Engineer: The site is a largely helical surface where greasy valines and leucine lie close to glutamates and a glutamine. How does a nanobody cover the hydrocarbon while satisfying the polar groups? The target is a DUF721 domain-containing protein from Actinomycetota.

Target sequence: MTPWQPDPPPDPGPRRLDESLDRLARGIGGPSATALGGVFTRWAEVVGEQVAAHATPLSLASGKLVVSVDHPTWATELRYLQSVVLGRLDEAVGQGVVRSLEVRVRPR

Starting nanobody: EVQLQASGGGLVQAGGSLRLSCAASRSISDFLAMGWYRQAPGKQRELVASIFSSGARFYPDSVKGRFAISRDNAENTVYLQMNSLKPEDTAVYYCNTQDLQLRDFWGQGTQVTVSS

Analyst: All structures here, and all verdicts on binding, come from computation rather than measurement. Numbering is sequential along each chain, not by an antibody scheme. The parent is the best design so far, initially this one.

Engineer: Before I order phenylalanine in place of the binder's Leu102, does it hurt binding?

Analyst: No, the prediction is essentially neutral. This CDR3 leucine rests on target Val47, Val84, Val85 and Arg88. The ring keeps those valines and trades Arg88 for Val51 and Leu81, apparently an even exchange. Leucine stays.

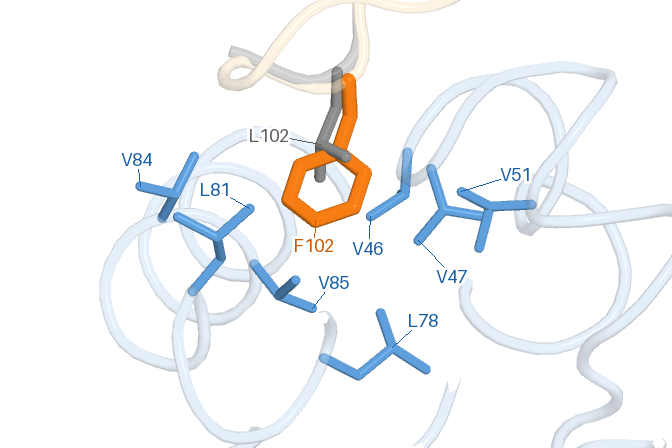
Phenylalanine in place of Leu102 near target Val47, Val51, Leu81, Val84 and Val85, with the old side chain gray, the new orange and target residues blue. The close-ups each come from a single predicted structure, whose polar contacts are dashed; the text counts only contacts that most of the models share.

Engineer: Would asparagine in place of Phe52, with leucine in place of Phe58, compromise the hold?

Analyst: Yes, severely, in the prediction. In the parent, both CDR2 rings touch target His54, and Phe52 also meets Trp74. The mutant cannot be placed reliably. Lost nonpolar coverage may be responsible, but neither substitution can be singled out.

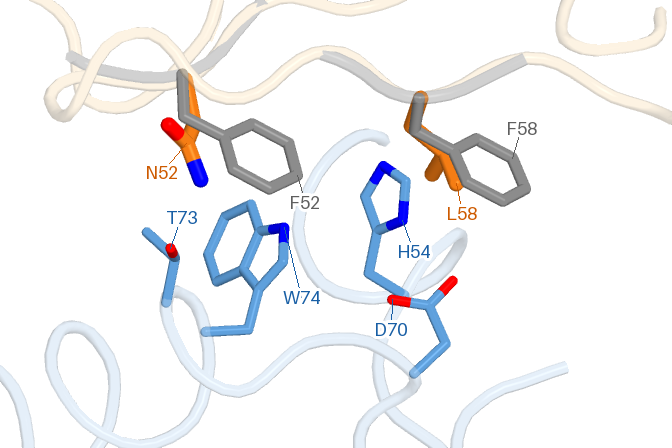
Asparagine at 52 and leucine at 58, overlaid on the parent's pose near target His54, Thr73 and Trp74.

Engineer: Does proline in place of Leu102 make a weaker binder?

Analyst: Yes, far weaker as modelled, with no dependable pose. Proline constrains the backbone and has little reach, so it probably cannot cover the target's valines as leucine does.

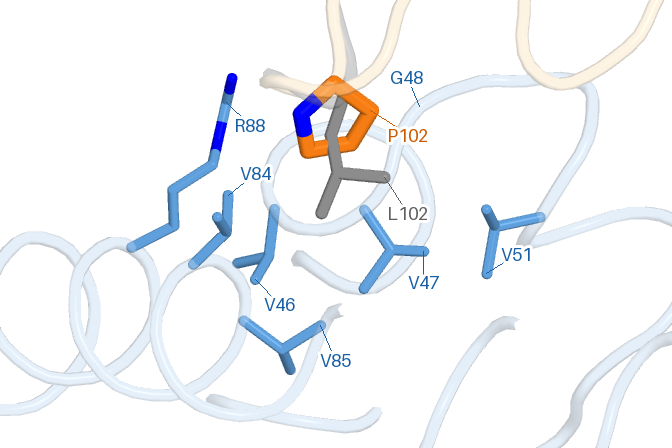
Proline in place of Leu102, overlaid on the parent's pose near target Val47, Val84, Val85 and Arg88.

Engineer: Is binding lost with glycine in place of Ser50 and glutamate in place of Phe58?

Analyst: Yes, predicted binding declines, and the pose is uncertain. In CDR2, glycine removes the hydroxyl that hydrogen-bonds to target Gln50, while glutamate swaps the ring against target His54 for a charge. Either could be costly.

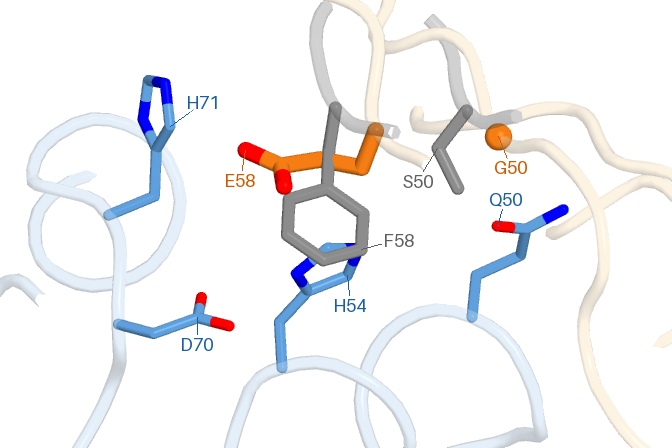
Glycine at 50 and glutamate at 58 near target Gln50, His54 and His71.

Engineer: Evaluate threonine in place of Gly35: better, worse or equivalent?

Analyst: Worse, by prediction, and without a trustworthy pose. This CDR1 glycine only grazes target Gln50. A branched side chain may crowd that spot or disturb the nanobody's own packing.

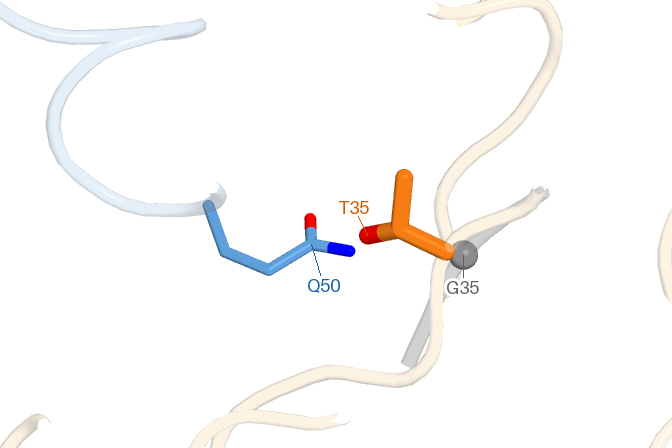
Threonine in place of Gly35, overlaid on the parent's pose near target Gln50.

Engineer: How would serine in place of Leu100 fare against the parent?

Analyst: Likely on par. Both side chains merely brush target Leu81 and Val84 from CDR3, so leucine seems to contribute little. Framework Arg45 gains a salt bridge to target Glu49, without a net predicted benefit. The parent stands.

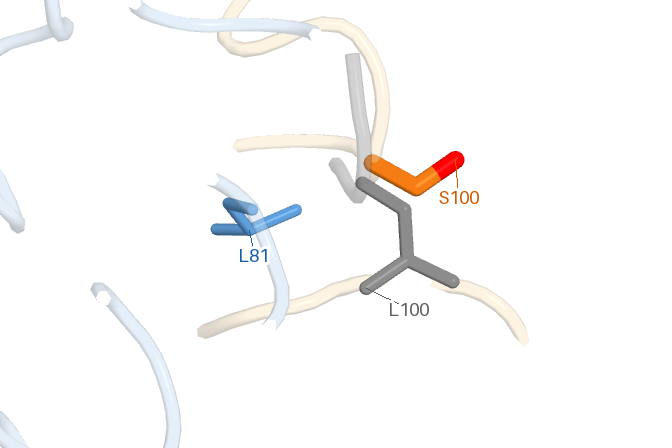
Serine in place of Leu100 near target Leu81.

Engineer: Would I harm binding by ordering leucine in place of Met34?

Analyst: No, it is computed to be about neutral. Either hydrophobic residue at this CDR1 position scarcely reaches target Gln50, so little changes at the interface. Methionine stays.

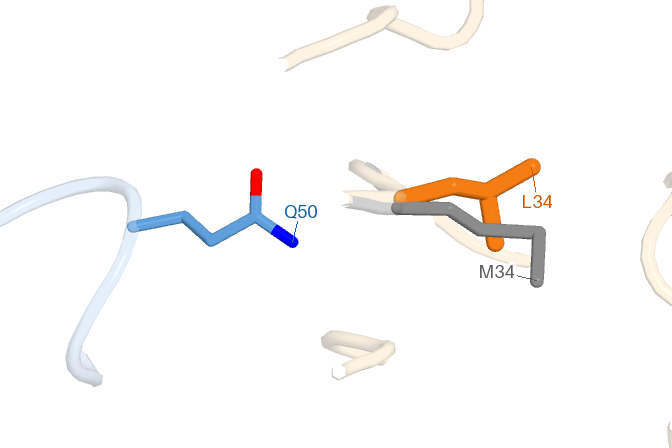
Leucine in place of Met34 near target Gln50, with the parent overlaid on the mutant's pose.

Engineer: Would threonine in place of Asp104 loosen the hold?

Analyst: Unlikely; the predicted hold stays about the same. This CDR3 aspartate touches target Gly48 and Glu49 and hydrogen-bonds to the Glu49 backbone, despite their like charges. Threonine removes that repulsion and keeps the bond but loses Gly48, while binder Gln98 gains packing on target Val51. These may balance out. Aspartate remains.

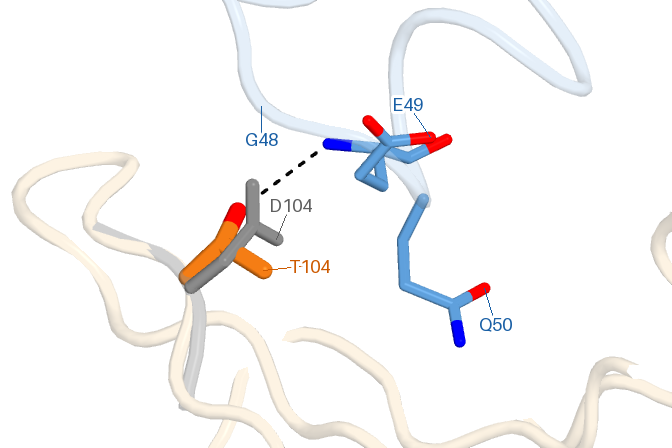
Threonine in place of Asp104 near target Gly48, Glu49 and Gln50.

Engineer: Do histidine in place of Asn96 and tyrosine in place of Leu100 weaken the binder?

Analyst: No, it is predicted to be stronger. In CDR3, histidine packs against target Gln50 where asparagine made a hydrogen bond, and tyrosine settles onto target Leu81, which leucine hardly reached. Framework Tyr37 loses its bond to the target's Glu49 backbone. The rings' added coverage plausibly outweighs that, though the credit cannot be divided. This mutant becomes the parent.

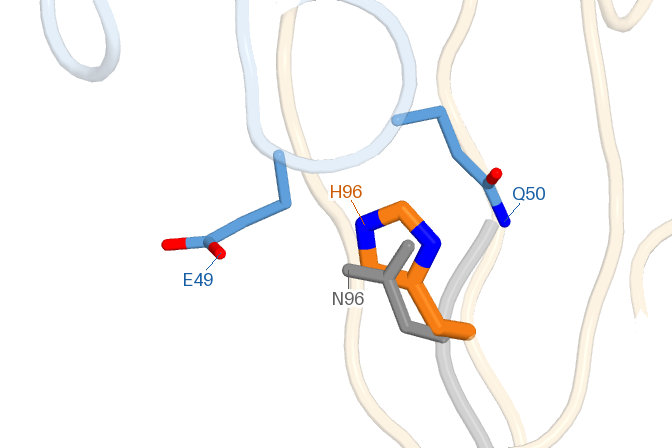
Histidine in place of Asn96 near target Glu49 and Gln50.

Engineer: Does binding fall with asparagine in place of Leu102?

Analyst: Yes, predicted binding falls sharply, and no reliable pose emerges. The parent's leucine covers target Val47, Val84 and Val85, and its backbone hydrogen-bonds to Arg88. Asparagine is similar in size, but its amide would probably give up water without finding partners among the valines.

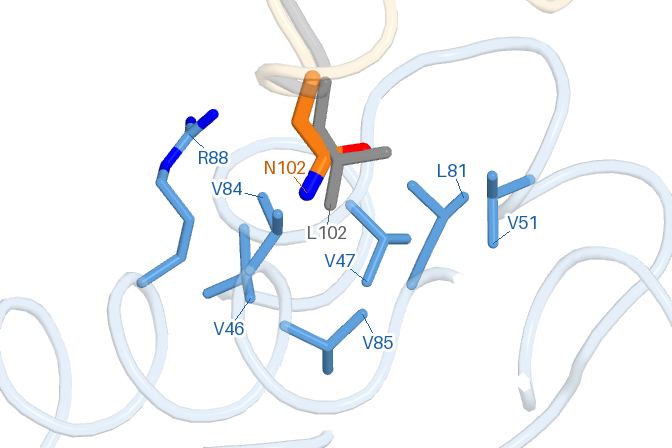
Asparagine in place of Leu102, overlaid on the parent's pose near target Val47, Val84, Val85 and Arg88.

Engineer: What is the verdict on tryptophan in place of Leu32 with alanine in place of Tyr100?

Analyst: A worse binder, as modelled. In CDR1, Leu32 touches target Trp74, Glu77 and Leu81. Tryptophan gives up Trp74, adds Val51 and Tyr80, and hydrogen-bonds to Glu77. Alanine loses Leu81 and only skims Val84. Nearby contacts shift too: binder Ala33 and Gln98 stop packing on target Gln50, while Tyr37 starts. The new contacts apparently fail to cover the losses, but neither substitution can take the blame alone.

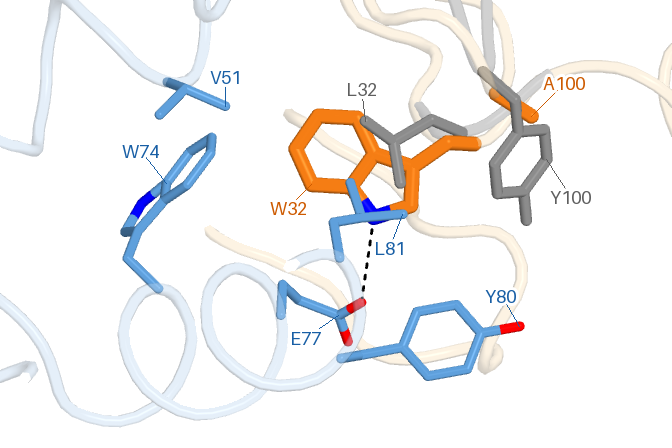
Tryptophan at 32 and alanine at 100 near target Val51, Trp74, Glu77, Tyr80 and Leu81, with the parent overlaid on the mutant's pose.

Engineer: Were the binder to carry valine in place of Ala33, how would it compare?

Analyst: Likely better than the parent. Alanine, in CDR1, touches target Gln50; valine also reaches Trp74, probably filling spare room with hydrocarbon. Framework Tyr37 and Leu47 gain packing on Gln50, and Tyr37 regains its Glu49 backbone bond, although binder Ser53 loses a hydrogen bond to target Glu77. Valine is carried forward.

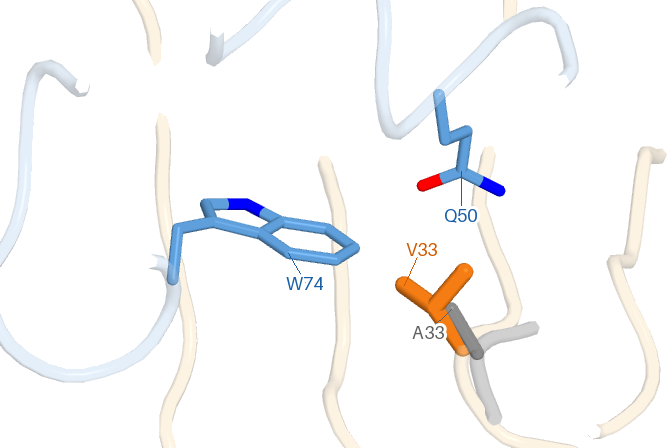
Valine in place of Ala33 near target Gln50 and Trp74.

Engineer: Before isoleucine in place of Leu102 goes on the order sheet, does it hurt?

Analyst: Yes, predicted binding suffers greatly. Isoleucine keeps target Val47, Val84 and Arg88 and loses Val85, which hardly explains so large a drop. Branching next to the backbone may suit this loop poorly, since leucine and phenylalanine both branch farther out.

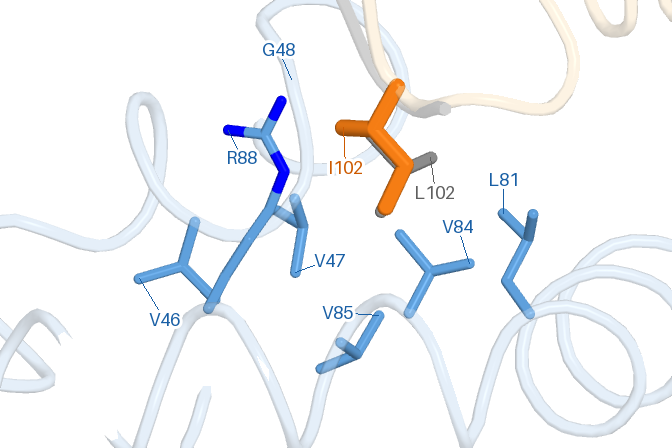
Isoleucine in place of Leu102 near target Val47, Val84, Val85 and Arg88.

Engineer: Would glutamate in place of Ser53 compromise the hold?

Analyst: Unlikely; it is expected to stay much the same. This CDR2 serine now only grazes target Glu77, and glutamate makes no lasting target contact, perhaps turning away from the like charge. Serine stays.

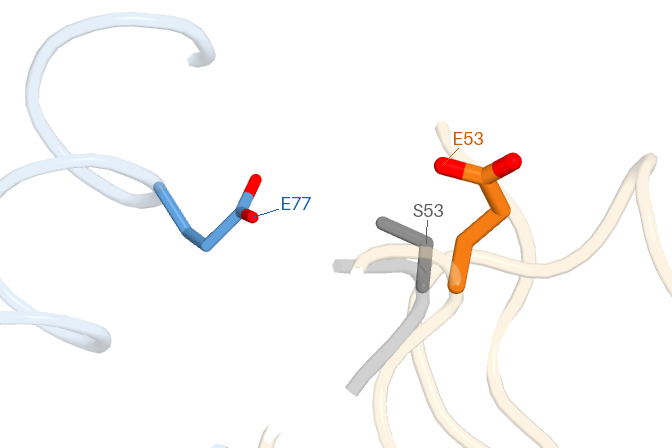
Glutamate in place of Ser53 near target Glu77.

Engineer: Does leucine in place of Phe52 make a weaker binder?

Analyst: No, a far stronger one by prediction. Leucine keeps the ring's contacts with target Thr73 and Trp74 and adds Glu77. Binder Phe58 gains target His71 and Trp74, while Leu32 loses Trp74 and His96 loses Glu49. The smaller hydrophobic side chain may let CDR2 seat more closely. This is the new parent.

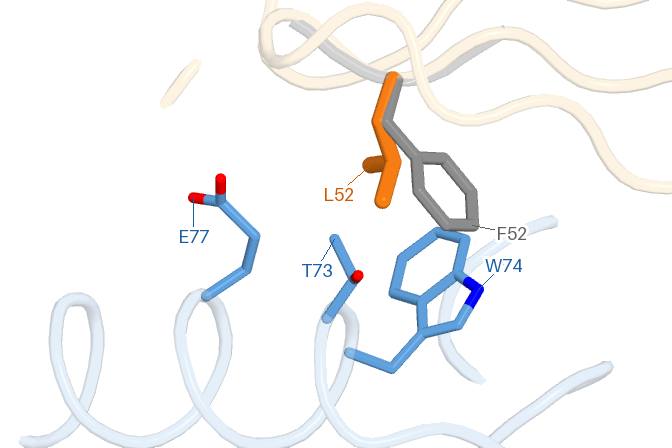
Leucine in place of Phe52 near target Thr73, Trp74 and Glu77, with the parent overlaid on the mutant's pose.

Engineer: Is binding lost with threonine in place of Val33?

Analyst: Yes, modelled binding declines. Threonine has valine's shape, with a hydroxyl replacing one methyl. It keeps target Gln50 and hydrogen-bonds to it, but loses Trp74. Binder Leu52 also loses target Thr73, while Gln98 gains a bond to the Glu49 backbone. Nonpolar packing seems worth more here than the added hydrogen bonds.

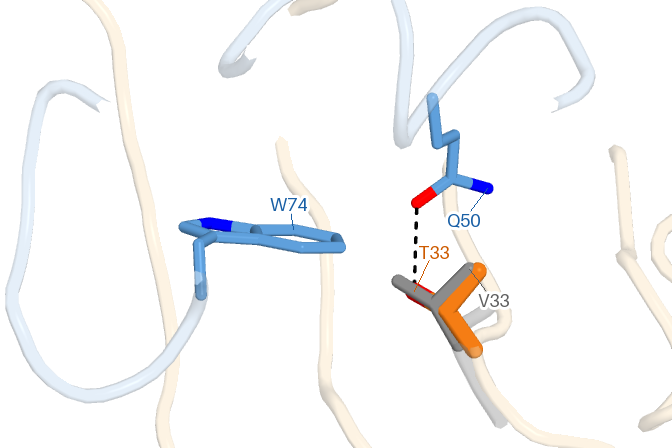
Threonine in place of Val33 near target Gln50 and Trp74.

Engineer: Which design comes out best overall?

Analyst: The one carrying Val33, Leu52, His96 and Tyr100. It is predicted to bind far better than the start, with a confidently modelled interface.

Final sequence: EVQLQASGGGLVQAGGSLRLSCAASRSISDFLVMGWYRQAPGKQRELVASILSSGARFYPDSVKGRFAISRDNAENTVYLQMNSLKPEDTAVYYCHTQDYQLRDFWGQGTQVTVSS

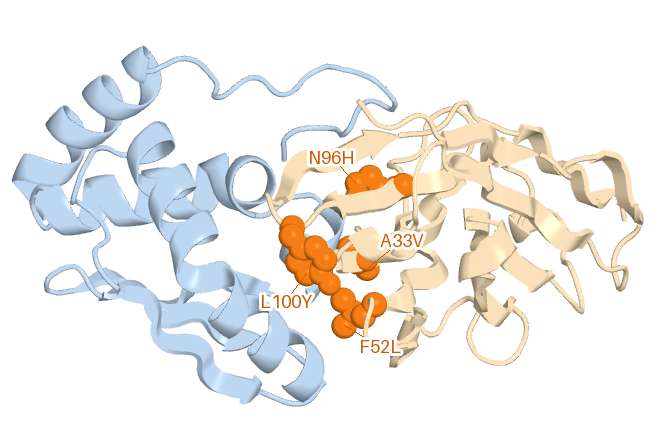
The final complex, with the target pale blue, the binder pale orange and side chains that differ from the start as orange spheres.

Engineer: So what does this target want from a binder?

Analyst: The predictions favor well-fitted hydrophobic side chains around a polar center. Target Trp74 is covered by binder Val33, Leu52 and Phe58, and target Leu81 by Leu32 and Tyr100. The patch around target Val47 and Val84 takes leucine, or phenylalanine, at binder position 102.

At the center, binder Ser50 and His96 hydrogen-bond to target Gln50, and Gln98 bonds to the backbone of target Val47, Gln50 and Val51. Binder Arg45 pairs with target Glu49, which Asp104 and Trp106 also touch.

The predictions disfavor proline, asparagine or isoleucine at binder position 102, and threonine at 33 or 35. Replacing Phe58 looks risky, though that evidence comes only from double mutants. Positions 34, 53 and 104 tolerate the substitutions tried without benefiting. At the packed positions, shape appears to matter as much as hydrophobicity.